Side-chain swaps in a minibinder against a Leptospira helix-turn-helix protein

The target is a DNA-binding helix-turn-helix protein from Leptospira, or possibly one domain of it.

Target sequence: MDLEQAHREALIDYIREFAGAKRGNQALLAKESGVPGSRISHLINNTGRPPGMDGLLTLAEAIIKLHKV

Starting binder sequence: STPERLLRLLQAAGEAAAEAVASGAAESTPAGKILMRWFARLVRGAVSSITRGMESGEETEVQRRAREWLERHFGENPDVLRLVKETLAQQ

Here is the predicted structure of the unmutated complex.
């Protein structure tokens, strides 16, 4: 019922838009988030297992930090 | 917990949105526009969750904290509120 279910698609879209906005953003995201680049690549290409909310939140939190730099 | 992490993300995104609006980036850069769309979607989800909690009489602590934070944030940043409303009206 909570925020988790309402936001999943928005988190995925945000992550894909950031990773695609500039060359090297995927590598920056992997470094800042600690999430392996292969998992980020699978998310971007819509391949493999769908990520869980914890993984999506970790990636989104990293993007926010990168924007503030 | 997931609800608490979402609350912290909402807050961090809201602070970033306020900075982007203040600098003009929210409407002038691709990154600022993406951030504003995403923040607006987070706000919509939070408001929906808060509304359901209030209607059921079962508002959680995280929902109350989100409601109080959003009220304060938009009171302090009326230009952010206007842009969020405009963004959501286009959906």
């Amino acid at each position: 019922m909570d925020l988790e279910q309402a936001h999943r698609e928005a988190l995925i879209d945000y992550i894909r838009e950031f990773a695609g906005a500039k060359r090297g953003n995927q590598a920056l995201l992997a470094k800042e988030s600690g999430v392996p680049g292969s998992r980020i690549s699978h998310l971007i290409n819509n391949t493999g297992r769908p990520p869980g909310m914890d993984g999506l939140l970790t990636l989104a939190e990293a993007i926010i930090k990168l924007h503030k730099v | 917990s997931t609800p608490e992490r979402l609350l912290r993300l909402l807050q961090a995104a809201g602070e970033a949105a306020a900075e982007a609006v203040a600098s003009g980036a929210a409407e002038s850069t691709p990154a600022g526009k993406i951030l504003m769309r995403w923040f607006a979607r987070l706000v919509r989800g939070a408001v929906s969750s808060i509304t359901r909690g209030m209607e059921s009489g079962e508002e959680t602590e995280v929902q109350r904290r989100a409601r109080e934070w959003l009220e304060r944030h938009f009171g302090e940043n009326p230009d952010v509120l206007r842009l969020v409303k405009e963004t959501l009206a286009q959906q």

All structures and changes in binding described here are predicted rather than measured.

1. Leucine in place of Ala31, in the binder's second helix, is expected to enhance affinity. Alanine only grazes the target's His67, whereas leucine rests against both His67 and Phe18. The longer aliphatic side chain probably covers ring surfaces that a methyl group leaves exposed. This variant becomes the current lead.

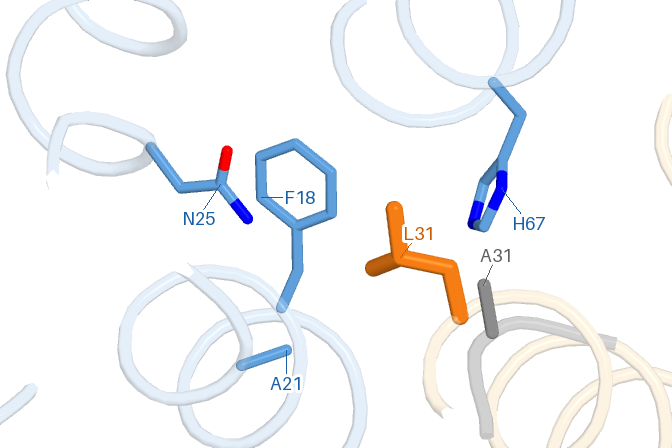
Leucine (orange) in place of Ala31 (gray), with target residues Phe18, Ala21, Asn25 and His67 (blue). In every panel, a dashed line is a polar contact in that particular model; the text goes by what most predictions agree on, which may be fewer bonds.

2. Histidine in place of Leu42, also in the second helix, is disfavored by the calculation. The new ring makes fuller contact with the target's His7 than leucine does, but the binder's Trp38 loses its contact with target Ala60. A polar ring may be costly to bury here, or may disturb the neighboring packing. Leu42 stays.

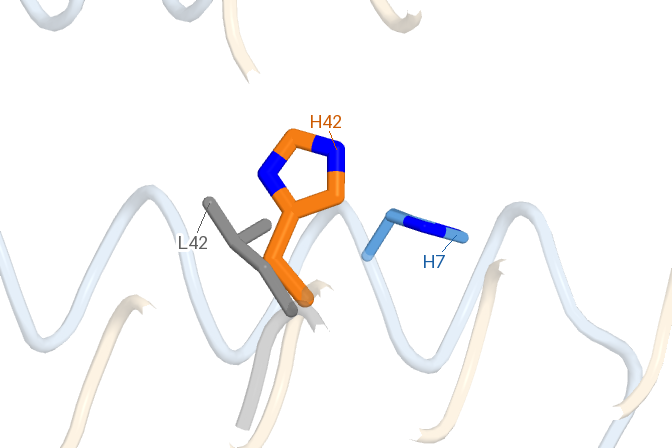
Histidine in place of Leu42, shown with target His7.

3. Histidine in place of Arg5, in the first helix, is predicted to destabilize the complex severely. Arginine forms salt bridges with the target's Asp54 and Glu61, hydrogen-bonds to Thr58 and lies against Leu57. Histidine is shorter and mostly uncharged, and may fit this acidic patch poorly, but the variant yields no reliable bound structure in which to check. The swap is dropped.

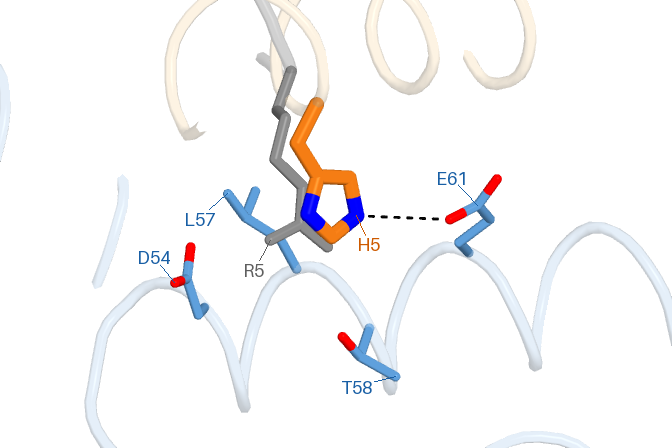
Histidine in place of Arg5, with target Asp54, Leu57, Thr58 and Glu61.

4. With glutamine in place of Leu9, a turn farther along the first helix, affinity is expected to fall sharply. Leucine sits against the target's Ala60 and Glu61, while the variant cannot be positioned with confidence. A plausible cause is that the amide gives up water without finding hydrogen-bond partners. The current lead keeps leucine.

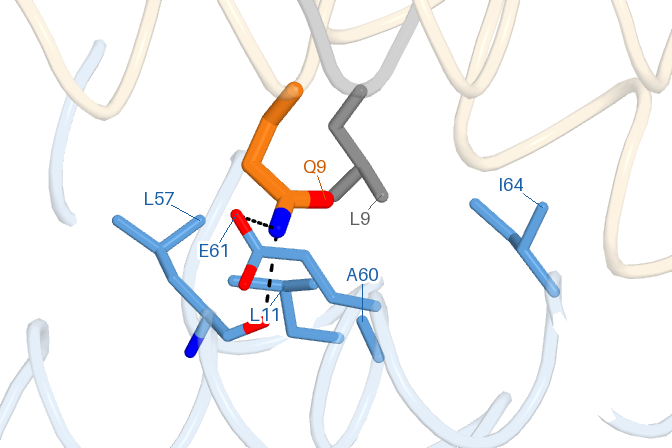
Glutamine in place of Leu9, with target Leu11, Leu57, Ala60, Glu61 and Ile64.

5. Tryptophan in place of Leu9 is strongly disfavored by the calculation. Again there is no trustworthy model to compare with leucine's fit against target Ala60 and Glu61. Hydrophobic character alone seems insufficient, and the rigid indole may be too large for the space. Leu9 is retained.

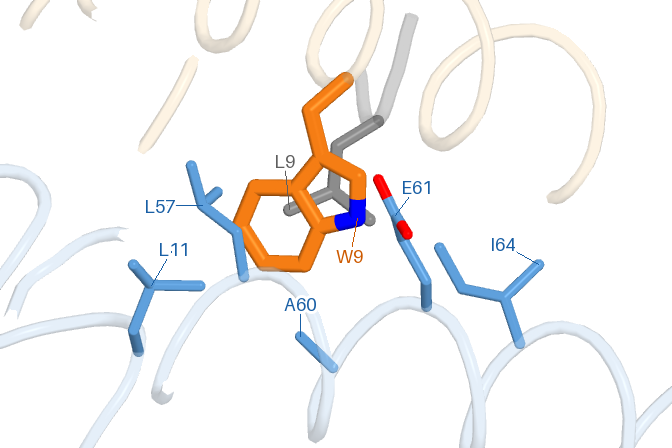
Tryptophan in place of Leu9, with target Leu11, Leu57, Ala60, Glu61 and Ile64.

6. Isoleucine in place of Ala46, in the second helix, leaves predicted binding about the same. Alanine scarcely reaches the target's His7, whereas isoleucine presses against it and adds a backbone hydrogen bond. Elsewhere, binder Leu6 parts from target Met53, and binder Trp38 from target Ala60. The gains and losses may cancel, and the swap is not kept.

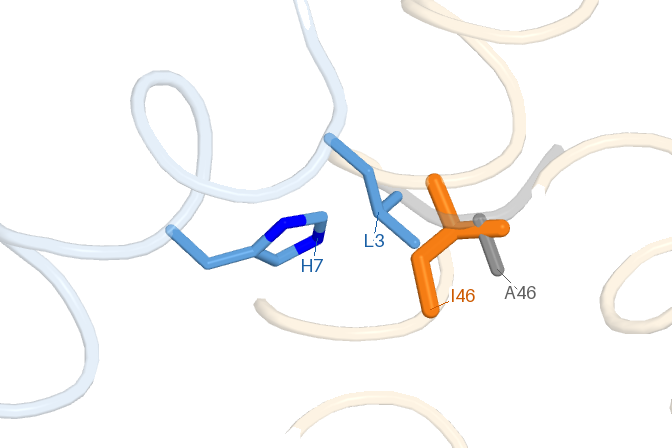
Isoleucine in place of Ala46, alongside target Leu3 and His7.

7. Tryptophan in place of Thr2, at the start of the first helix, is neither favored nor disfavored by the calculation. Threonine skims the target's Glu4, Met53, Asp54 and Leu57. The indole settles against Glu4 and Met53, but the binder's Leu6 loses its own contact with that methionine, so one interaction may simply replace another. Thr2 remains.

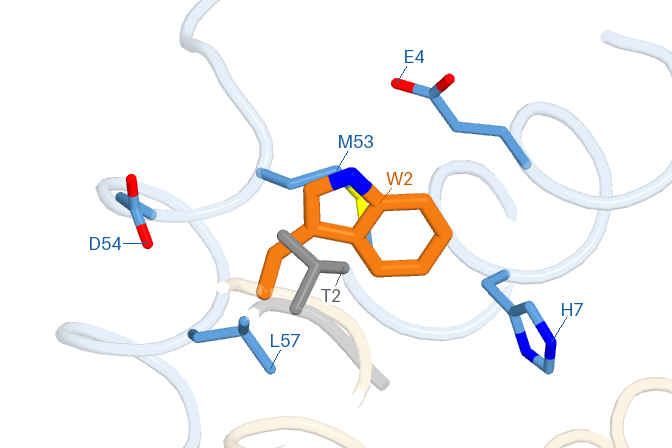
Tryptophan in place of Thr2, with target Glu4, His7, Met53, Asp54 and Leu57.

8. Phenylalanine in place of Leu35, in the second helix, is predicted to diminish binding. It preserves leucine's contact with target His67 and also reaches Tyr14. However, binder Ile34 loses that same tyrosine, and binder Trp38 loses target Ala60. The ring appears to gain its contact by crowding its neighbors, and the current lead is unchanged.

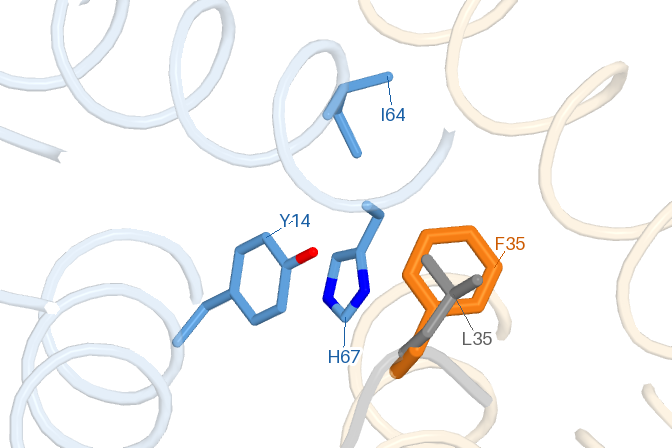
Phenylalanine in place of Leu35, with target Tyr14, Ile64 and His67.

9. Phenylalanine in place of Trp38, in the second helix, is predicted to boost binding greatly. Tryptophan spans the target's Ala10, Leu11, Tyr14, Ala60 and Ile64, while phenylalanine keeps only Ala10, Leu11 and Tyr14. The contacts alone do not explain the gain. The smaller ring may fit with less strain, and it has no polar NH to bury. This variant, which also carries Leu31, becomes the current lead.

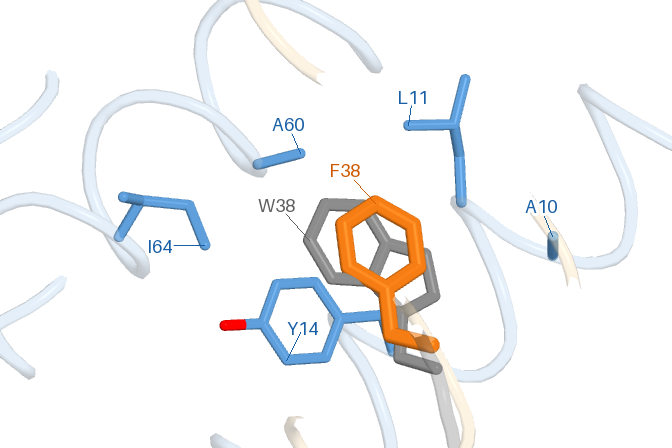
Phenylalanine in place of Trp38, with target Ala10, Leu11, Tyr14, Ala60 and Ile64.

10. Isoleucine in place of Ser48, late in the second helix, is predicted to stabilize the complex. Serine makes only glancing contact with the target's Leu3, but isoleucine nestles against both Met1 and Leu3. A branched hydrocarbon probably shields these nonpolar side chains from water better than a small, polar serine can. The swap joins Leu31 and Phe38 in the current lead.

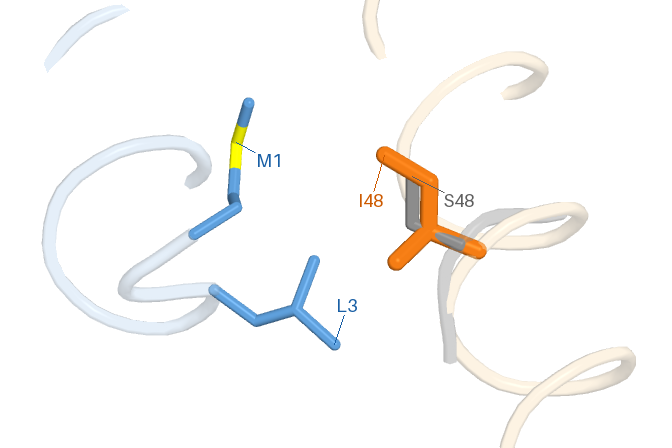
Isoleucine in place of Ser48, alongside target Met1 and Leu3.

11. Aspartate in place of Ala16, in the first helix, has little effect on expected affinity. Alanine lies at the fringe of the target's His67 and Lys68. Aspartate leans against Lys68, and binder Leu31 regains a contact with target His67 that is absent in the current lead. Despite the opposite charges, no salt bridge to the lysine appears, which may explain the lack of benefit. Ala16 stays.

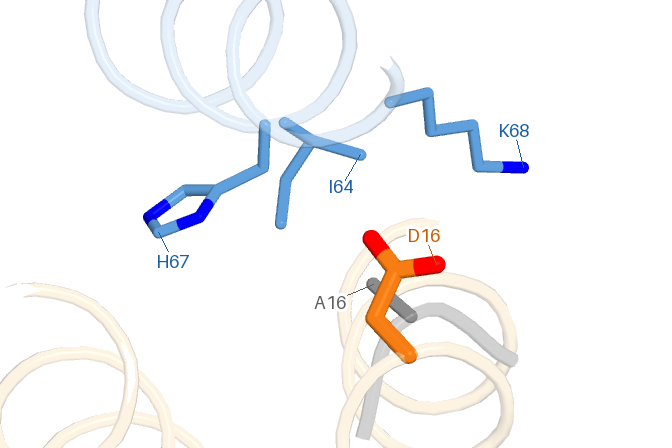
Aspartate in place of Ala16, with target Ile64, His67 and Lys68.

12. Aspartate in place of Leu6, in the first helix, leaves the computed stability of the complex essentially unchanged. Leucine's packing against target His7, Met53 and Leu57 gives way to a hydrogen bond with His7, and binder Leu9 loses contact with target Ala60. The polar bond may compensate, or the leucine may contribute less than its contacts suggest. The swap is not carried forward.

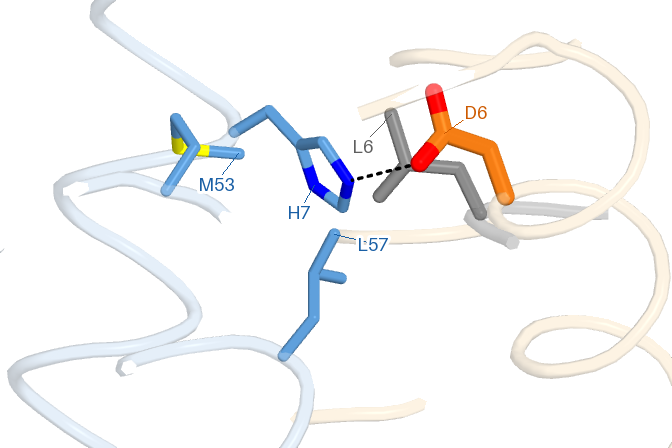
Aspartate in place of Leu6, with target His7, Met53 and Leu57.

13. Asparagine in place of Arg5 is roughly neutral in the calculation. Asparagine only brushes the target's Asp54 and Leu57, giving up arginine's salt bridges and its hydrogen bond to Thr58. The binder's Arg8, however, now pairs with target Glu61 and may cover part of the loss. Arginine is thus dispensable here, so lost charge alone is unlikely to explain the histidine result, although that swap was made in an earlier lead. Arg5 is retained.

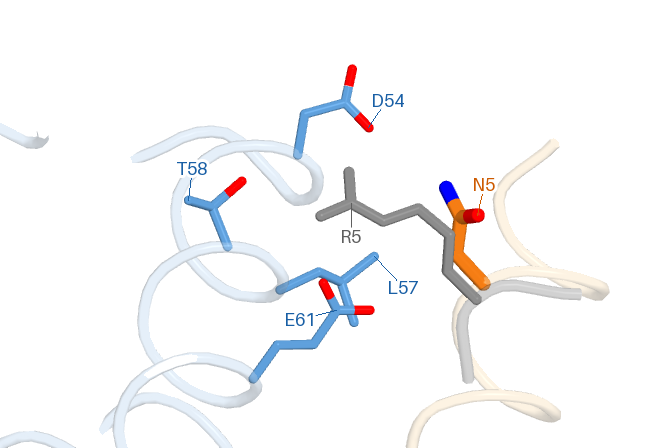
Asparagine in place of Arg5, with target Asp54, Leu57, Thr58 and Glu61.

14. Leucine in place of Arg41, in the second helix, is expected to reduce affinity. Leucine touches the target's Ala10 and Asp13 but cannot reproduce arginine's salt bridge to Asp13. Binder Arg37 takes over that bridge and abandons target Glu17, while binder Ser49 replaces Arg52 against target Leu3. The acidic side of this target helix seems better served when Asp13 and Glu17 each have a positive partner. The current lead keeps Arg41.

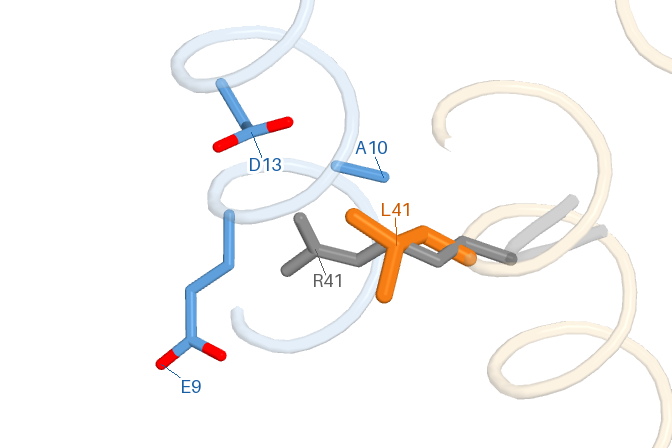
Leucine in place of Arg41, with target Glu9, Ala10 and Asp13.

15. Valine in place of Leu31 makes no appreciable difference to predicted binding. In the current lead, leucine meets the target's Phe18, whereas valine meets His67. Taken with the earlier comparison to alanine, this suggests that a medium-sized aliphatic group can serve by resting on either ring. Leu31 remains.

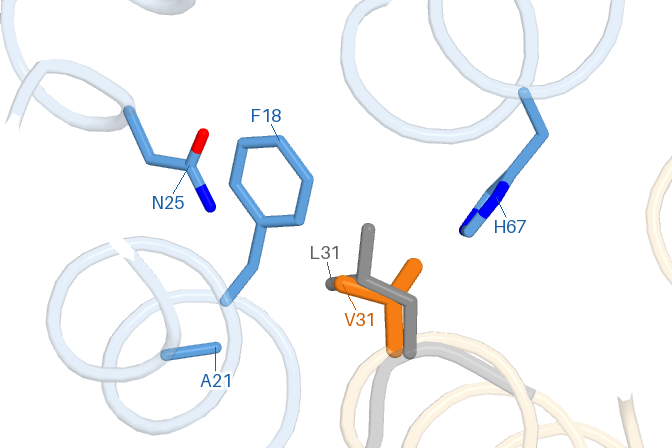
Valine in place of Leu31, with target Phe18, Ala21, Asn25 and His67.

16. With valine in place of Ala16, expected affinity holds steady. Valine turns alanine's marginal contact with target His67 and Lys68 into closer packing. These polar residues lie near the end of the target chain, where added nonpolar contact may be too exposed to matter much. The swap is set aside.

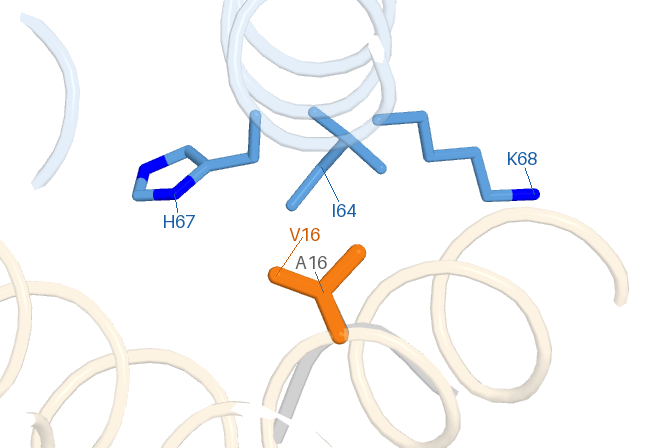
Valine in place of Ala16, with target Ile64, His67 and Lys68.

17. Isoleucine in place of Leu9 is predicted to leave the complex about as stable as before. It keeps the contact with target Glu61 and trades Ala60 for Leu57, while binder Ala12 comes to rest against target Ile64. Unlike glutamine and tryptophan, isoleucine matches leucine in both size and nonpolar character, which is probably why it is tolerated. The current lead retains Leu9.

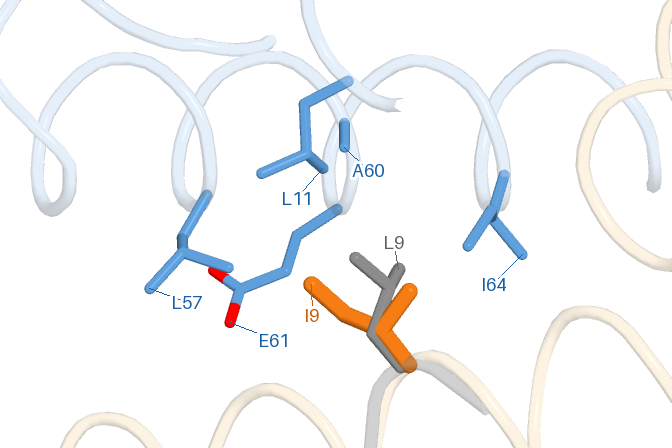
Isoleucine in place of Leu9, with target Leu11, Leu57, Ala60, Glu61 and Ile64.

18. Glutamine in place of Ala12, in the first helix, comes out about level with the current lead in the calculation. Alanine is just within reach of target Ile64 and Lys68, and glutamine is similarly loose beside Glu61 and Ile64. Binder Arg52 also loses contact with target Leu3, at no evident cost. The longer side chain finds no firm partner and is not adopted.

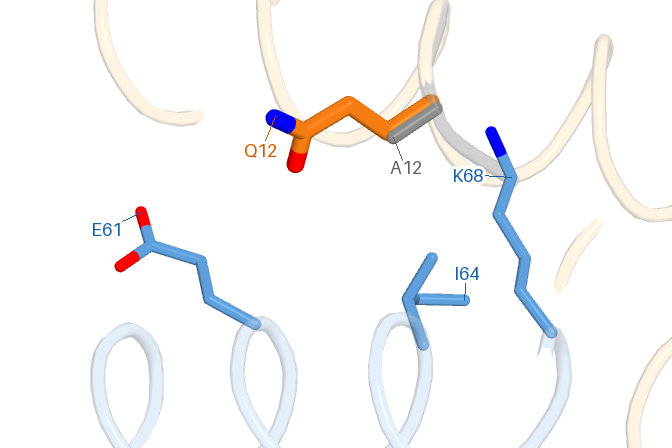
Glutamine in place of Ala12, with target Glu61, Ile64 and Lys68.

The best design of the series is variant 10, with leucine in place of Ala31, phenylalanine in place of Trp38 and isoleucine in place of Ser48. The calculation strongly favors it over the starting binder and models its interface with confidence.

Final binder sequence: STPERLLRLLQAAGEAAAEAVASGAAESTPLGKILMRFFARLVRGAVISITRGMESGEETEVQRRAREWLERHFGENPDVLRLVKETLAQQ

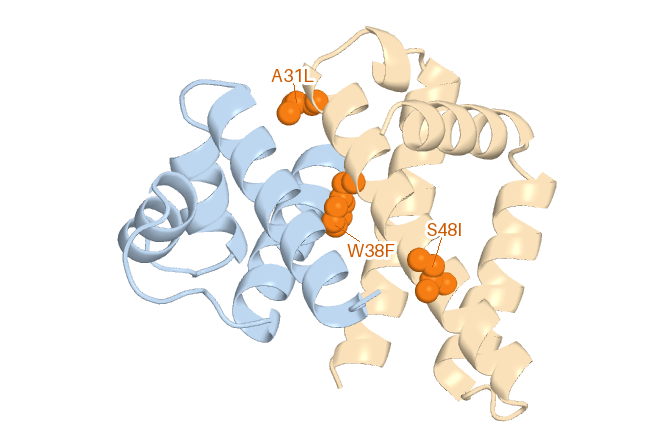
The whole final complex, with the target in pale blue, the binder in pale orange and the side chains that differ from the start as orange spheres.

Against this target, the predictions favor a second binder helix lined with nonpolar side chains of well-matched size. Position 38 prefers phenylalanine to tryptophan against target Ala10, Leu11 and Tyr14. Position 31 takes leucine or valine near target Phe18 and His67, and position 48 benefits from isoleucine against target Met1 and Leu3. Beside this strip, binder Arg41 is favored over leucine opposite target Asp13, apparently leaving binder Arg37 free to pair with target Glu17.

On the first helix, the predictions favor leucine or isoleucine at position 9. Binder Arg5 complements target Asp54 and Glu61, though asparagine is tolerated, perhaps with help from binder Arg8. The swaps tried at binder positions 2, 6, 12, 16 and 46 make little computed difference. The choices to avoid are, above all, histidine at 5 and glutamine or tryptophan at 9, followed by phenylalanine at 35, leucine at 41 and histidine at 42. Added bulk tends to bring no predicted benefit when it costs other binder residues their contacts.